# Side-chain swaps in a minibinder against a Pseudomonas DUF2199 protein

The target is a DUF2199 domain-containing protein from Pseudomonas, possibly represented here by a single domain.

Target sequence: MMCSQCGKDHADDLGELAFRRPDALFALSAEERESKVRESNDWCVIAGERFFLRALLPLAVAQLDDSYCIGIWVELQPRDFERVCELWSDEQQAAEPPFAVRLANSIANLPETVGLEGLLQLSGPTSRPSVTLTASSHPLAMEQANGISLHRAHEYSVVFA

Starting binder, 63 residues: MLIIEIKTVKDLEDVVKNADNIDLANADIKVTGLVNKDTDKETRAKIDKLMLKLIVKVRKQKR

Co-folded model of the target and the binder:
Amino acid sequence: MMCSQCGKDHADDLGELAFRRPDALFALSAEERESKVRESNDWCVIAGERFFLRALLPLAVAQLDDSYCIGIWVELQPRDFERVCELWSDEQQAAEPPFAVRLANSIANLPETVGLEGLLQLSGPTSRPSVTLTASSHPLAMEQANGISLHRAHEYSVVFA
Amino acid sequence: MLIIEIKTVKDLEDVVKNADNIDLANADIKVTGLVNKDTDKETRAKIDKLMLKLIVKVRKQKR
């Protein structure tokens, strides 16, 4: 499928943008990370006080009848993180109402995304939860609400990493 | 200060099982070597579940 904005075929080259860690870890020294941080592929806890989960932020892509999913970390309130832990292996976790969260990664070439508010919906114990941003004038929230072009998805995969 | 070393899944299971009898809030809990490149998906999921239980139990003791 040819991109109308640049004339290139983007569909076969899409790599989904994904962050390995919440940005909060970058403020820590190596010694602090070793002593204060507990982490796995899908969760991160700093000093027993800040709690993060790896999530998906889907952006609908009209040309694909599908979504471009950004792999992004979110921060939860401590009590909400505890509730997620209680539900961790629960096959019915998707019935739980969504949790208020804040984005925990900055995305290059966008206005600041760290701290953007959203709702985290659990998707079952073998799937990453998804985040829907609270409506705002922030470009990322507008793109999630309205969808993006294939060219824009390509920009995320190549330029915004 | 109590030092708790967790080096195996059995260590982690034992600490979580006995958590109510351990002063976790004032312990230095060192976790090493639970996961490597050869650890299968099912074992990783079990370790995550146990680690999250431990984290929650520590937090509840500090409240």

The target site combines strand residues Arg38, Trp43, Val45 and Phe51, a helical surface spanning Pro78 to Trp88, and adjoining loops. The binder meets it mainly through its second helix. All structures and outcomes here are computed predictions, not laboratory measurements.

## Trial 1: Position 31

Alanine in place of binder Val31 has no appreciable predicted effect, so the starting design remains the running best. Both side chains, on the second strand, only graze target Arg38, suggesting that valine's extra methyl groups contribute little.

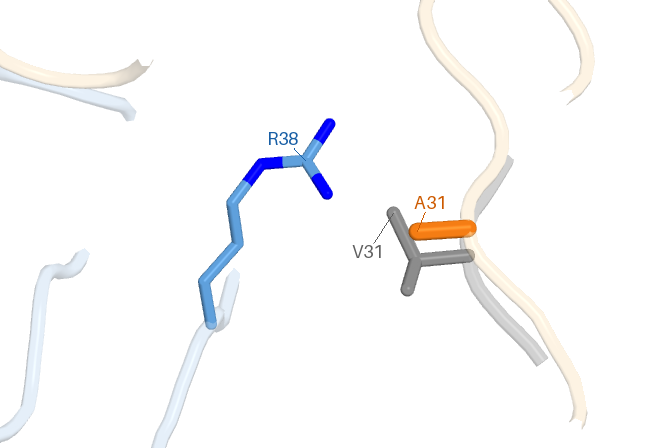
Alanine in place of Val31 near target Arg38, with the old side chain gray, the new one orange and the target blue. These views use one predicted model apiece and draw its polar contacts as dashes; some don't hold up in repeat predictions, and the text doesn't count them.

## Trial 2: Positions 48 and 63

Leucine in place of Asp48, with tyrosine in place of Arg63, is predicted to give a worse binder. Asp48, on the second helix, hydrogen-bonds to target Ser40 and Trp43, while the terminal Arg63 forms a salt bridge with target Glu82. The variant cannot be placed reliably. Leucine cannot make those hydrogen bonds, nor tyrosine that bridge, so either swap could be responsible.

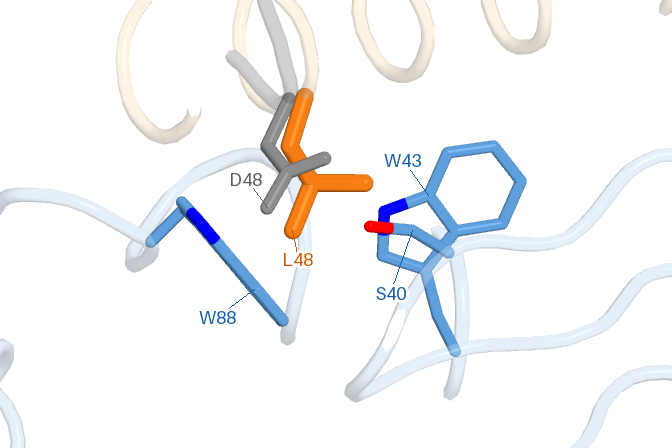
Leucine in place of Asp48, overlaid on the earlier pose beside target Ser40, Trp43 and Trp88.

## Trial 3: Positions 49 and 52

With asparagine in place of Lys49 and tyrosine in place of Leu52, the binder is a weaker predicted hit than the running best. Lys49 only brushes target Ser89, whereas Leu52 nestles among target Trp43, Phe81, Cys85 and Trp88. A larger ring bearing a hydroxyl may suit this hydrophobic pocket poorly, but the variant's placement is uncertain and neither swap is isolated.

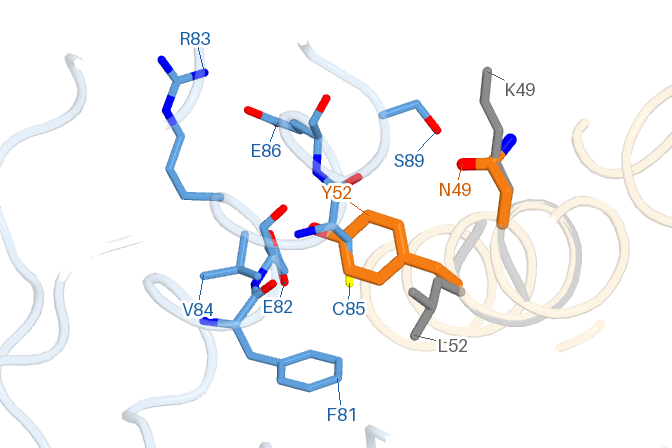
Tyrosine in place of Leu52 and asparagine in place of Lys49, overlaid on the earlier pose near target Phe81, Cys85 and Ser89.

## Trial 4: Positions 52 and 55

Tryptophan in place of Leu52, with threonine in place of Ile55, is computed to be unfavorable. Ile55, one helical turn beyond Leu52, rests against target Arg38, Trp43 and Val45. No dependable binding mode emerges. Tryptophan may crowd the pocket, or the smaller, polar threonine may cover the target's strands less well.

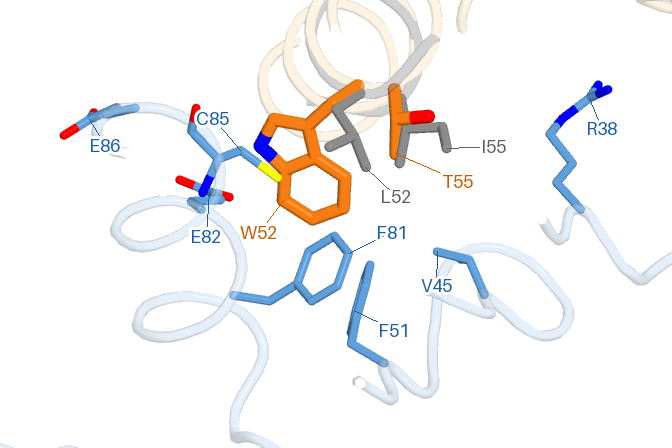
Tryptophan in place of Leu52 and threonine in place of Ile55, overlaid on the earlier pose near target Arg38, Val45, Phe81 and Cys85.

## Trial 5: Position 55

Methionine in place of Ile55 is expected to make a worse binder. The complex becomes uncertain even though the side chain stays hydrophobic, which suggests that target Arg38, Trp43 and Val45 prefer isoleucine's compact, branched shape.

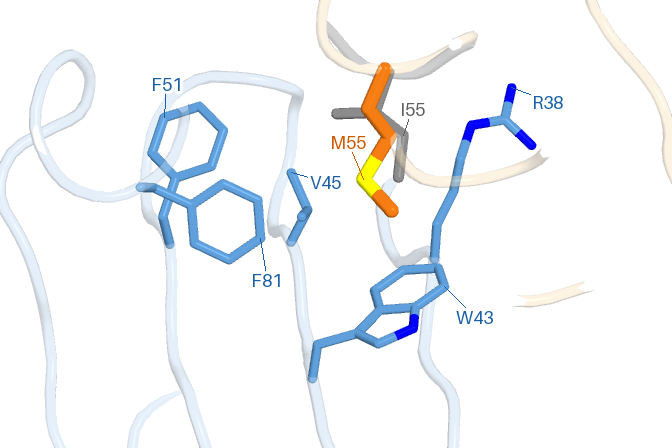
Methionine in place of Ile55, overlaid on the earlier pose beside target Arg38, Trp43 and Val45.

## Trial 6: Position 59

Lysine in place of Arg59 yields a weaker modelled hit than the running best. Late in the second helix, arginine lies against target Phe51, Pro78 and Glu82 and forms a salt bridge with the last. Lysine gives no settled placement, so positive charge alone appears insufficient here.

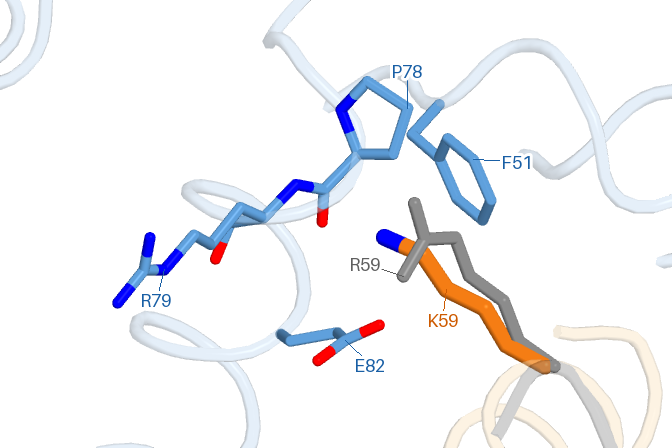
Lysine in place of Arg59, overlaid on the earlier pose beside target Phe51, Pro78 and Glu82.

## Trial 7: Position 59

Asparagine in place of Arg59 is predicted to be favorable, and this design becomes the running best. Asparagine gives up the salt bridge and only skims target Gly48 and Phe51. Meanwhile, binder Lys60 gains contact with target Glu82, and binder Arg63 with target Arg79. Removing the long, charged side chain may let these neighbors settle closer.

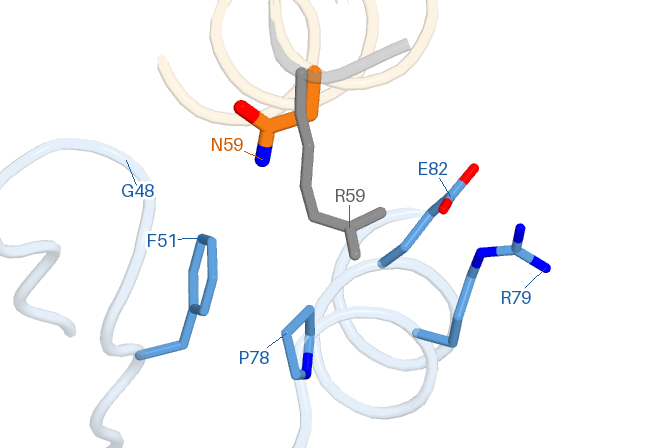
Asparagine in place of Arg59, with target Gly48, Phe51, Arg79 and Glu82.

## Trial 8: Positions 41 and 49

Glutamate in place of Lys41, with alanine in place of Lys49, is expected to give a better binder, and both swaps carry forward. Position 41, early in the second helix, makes no lasting target contact in either form. Lys49 brushes target Ser89, and alanine lightly touches both Ser89 and Trp88. These faint contacts do not explain the gain.

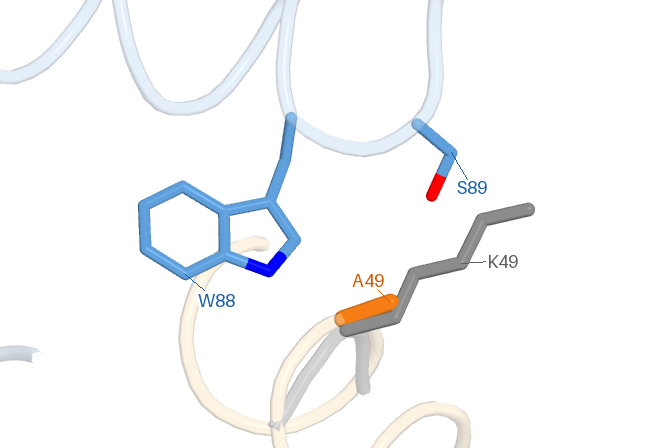
Alanine in place of Lys49, with target Trp88 and Ser89.

## Trial 9: Position 29

With glutamine in place of Ile29, the binder is a much weaker predicted hit than the running best. Ile29, on the second strand, hydrogen-bonds to target Arg38 through its backbone. Glutamine could in principle keep that bond, yet the variant has no reliable placement. Isoleucine's branched, hydrophobic side chain may hold the strand in position.

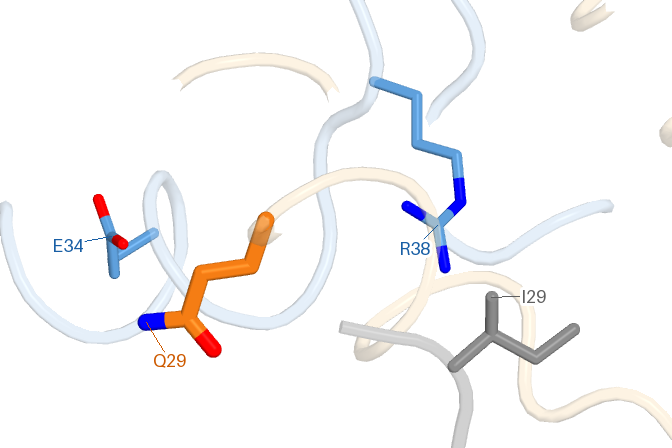
Glutamine in place of Ile29, overlaid on the earlier pose beside target Glu34 and Arg38.

## Trial 10: Position 59

Methionine in place of Asn59 is computed to be strongly favorable and joins the running best. Asparagine rests only on target Phe51, whereas methionine also reaches Pro78 and Glu82. It recovers the packing arginine had, without the charge, suggesting that this patch suits a long, flexible, nonpolar side chain.

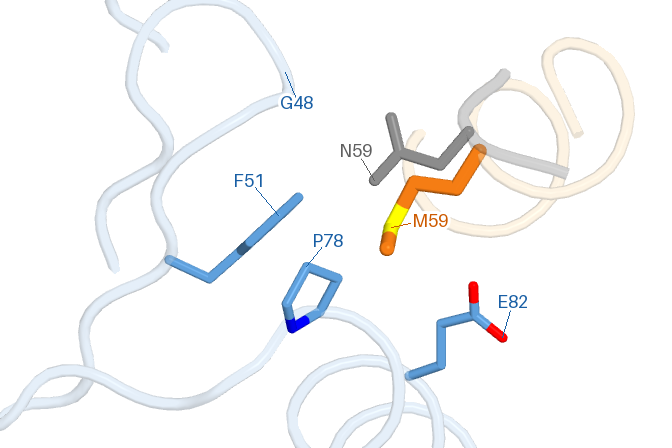
Methionine in place of Asn59, with target Phe51, Pro78 and Glu82.

## Trial 11: Position 59

Phenylalanine in place of Met59 is predicted to make a far worse binder. Methionine's fit against target Phe51, Pro78 and Glu82 gives way to an uncertain complex. A broad, rigid ring probably cannot follow the surface as a slender chain does.

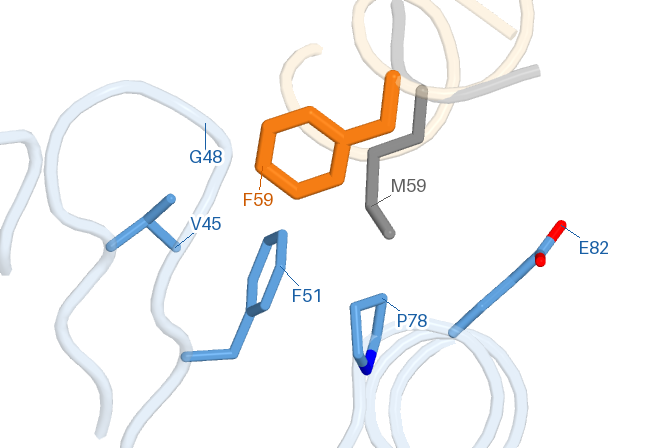
Phenylalanine in place of Met59, with target Val45, Phe51, Pro78 and Glu82.

## Trial 12: Position 28

Glutamate in place of Asp28 gives a modelled hit comparable to the running best, which stays unchanged. Neither residue engages the target consistently from this second-strand position, and the charge is preserved.

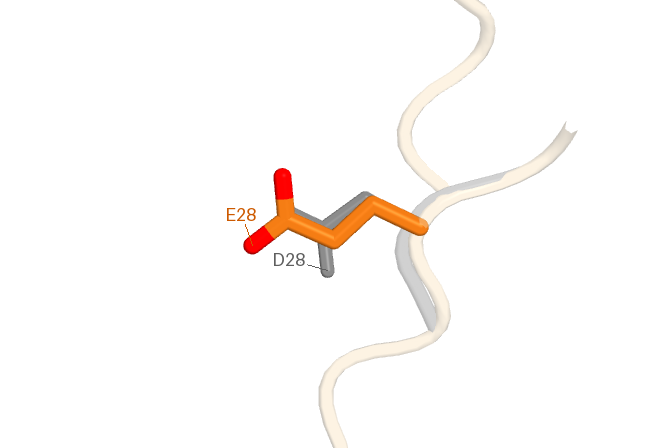
Glutamate in place of Asp28, with no target residue close enough to draw.

## Trial 13: Positions 44 and 63

Proline in place of Arg44, with methionine in place of Arg63, is predicted to be strongly unfavorable. Arg44 grazes target Asn41, while Arg63 pairs with target Glu82 and leans on the like-charged Arg79. Neither replacement holds a target contact. Binder Lys60 gains a salt bridge to Glu82, but binder Ile55 loses touch with target Arg38. Proline may distort the second helix, and the lost terminal contacts may also matter.

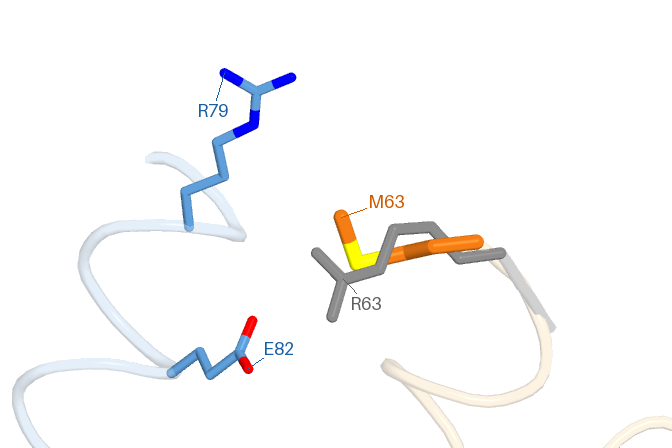
Methionine in place of Arg63, with target Arg79 and Glu82.

## Trial 14: Position 48

Glutamine in place of Asp48 is expected to give a much worse binder. Aspartate hydrogen-bonds to target Ser40 and Trp43 despite the nearby negative charge of target Asp42. Glutamine keeps the Ser40 bond and lies against Trp43 and Trp88, but the Trp43 bond disappears, as does the contact between binder Ile55 and target Arg38. Aspartate's bonding geometry appears to outweigh any charge repulsion.

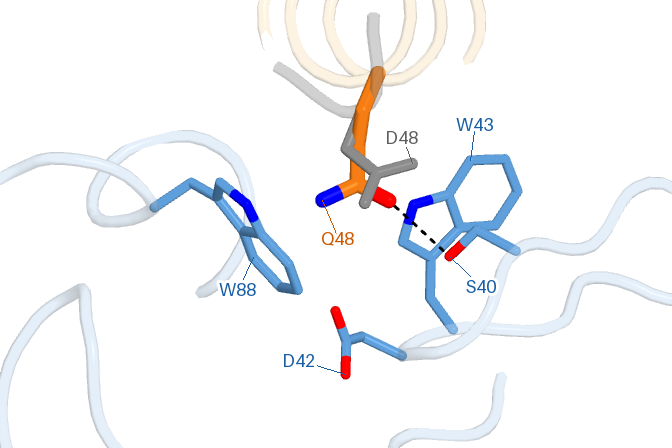
Glutamine in place of Asp48, with target Ser40, Asp42, Trp43 and Trp88.

## Trial 15: Positions 2 and 51

With lysine in place of Leu2 and phenylalanine in place of Met51, the binder is a weaker predicted hit than the running best. Position 2 has no stable target contact either way. On the second helix, the new ring keeps methionine's contact with target Trp43 and adds target Arg38, which binder Ile55 loses. Binder Lys60 gains a salt bridge to target Glu82. The ring may compete with Ile55, or lysine may disturb the binder's fold.

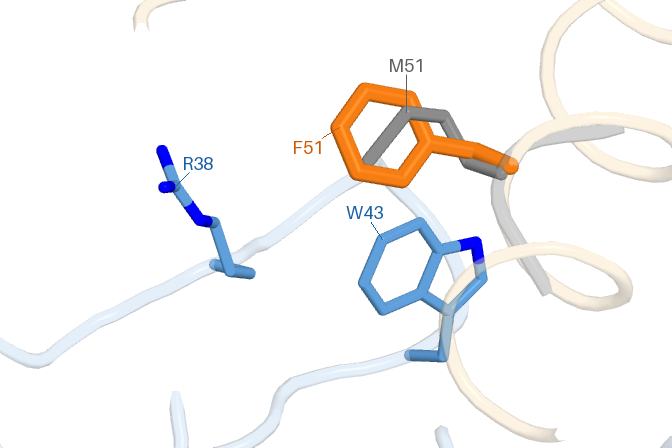
Phenylalanine in place of binder Met51, with target Arg38 and Trp43.

## Trial 16: Positions 48 and 52

Asparagine in place of Asp48, with phenylalanine in place of Leu52, is computed to be strongly unfavorable. Asparagine keeps aspartate's hydrogen-bond partners and adds target Asp42, while phenylalanine keeps leucine's pocket contacts and adds target Val84. Binder Val56 also reaches target Phe81. Farther along, however, binder Met59 loses target Pro78 and binder Arg63 loses target Arg79. The pair may shift the helix at the expense of its far end.

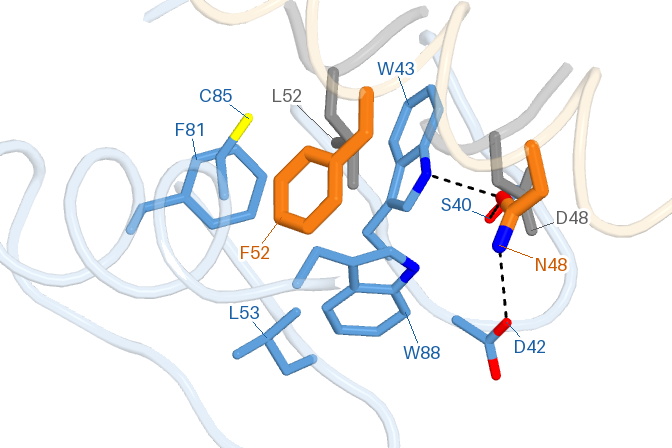
Phenylalanine in place of Leu52 and asparagine in place of Asp48, with target Ser40, Asp42, Trp43, Phe81 and Trp88.

## The overall best design

The best design comes from trial 10 and is predicted to be far better than the start. It carries glutamate in place of Lys41, alanine in place of Lys49 and methionine in place of Arg59.

Final sequence: MLIIEIKTVKDLEDVVKNADNIDLANADIKVTGLVNKDTDEETRAKIDALMLKLIVKVMKQKR

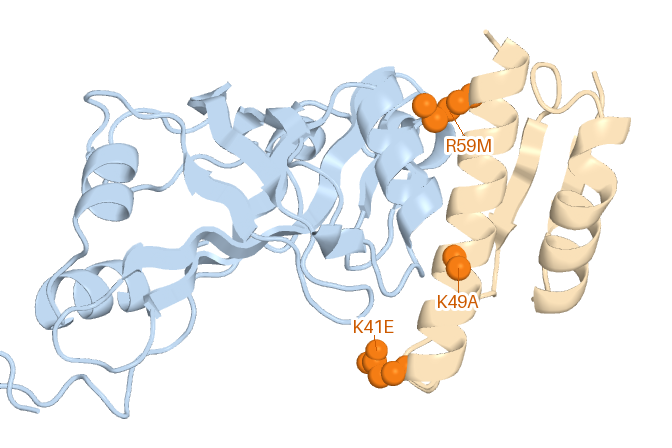
The final complex, with the target pale blue, the binder pale orange and side chains that differ from the start as orange spheres.

## What this target wants from a binder

The predictions favor a helix with a closely fitted, nonaromatic hydrophobic face. Binder Leu52 occupies the pocket of target Trp43, Phe81, Cys85 and Trp88, flanked by binder Met51, Val56 and the branched Ile55. At position 59, flexible, uncharged methionine is the best residue tried against target Phe51 and Pro78.

Polar contacts frame this face: binder Asp48 bonds to target Ser40 and Trp43, the Ile29 backbone to target Arg38, and binder Lys60 and Arg63 pair with target Glu86 and Glu82, respectively. Binder Glu41 and Ala49 are favored together, with their separate roles unresolved.

On the binder, the predictions disfavor glutamine at 29 or 48, methionine at 55, and lysine or phenylalanine at 59. Aromatic rings at 51 or 52, proline at 44 and replacement of Arg63 also warrant caution, although each appears only alongside another swap.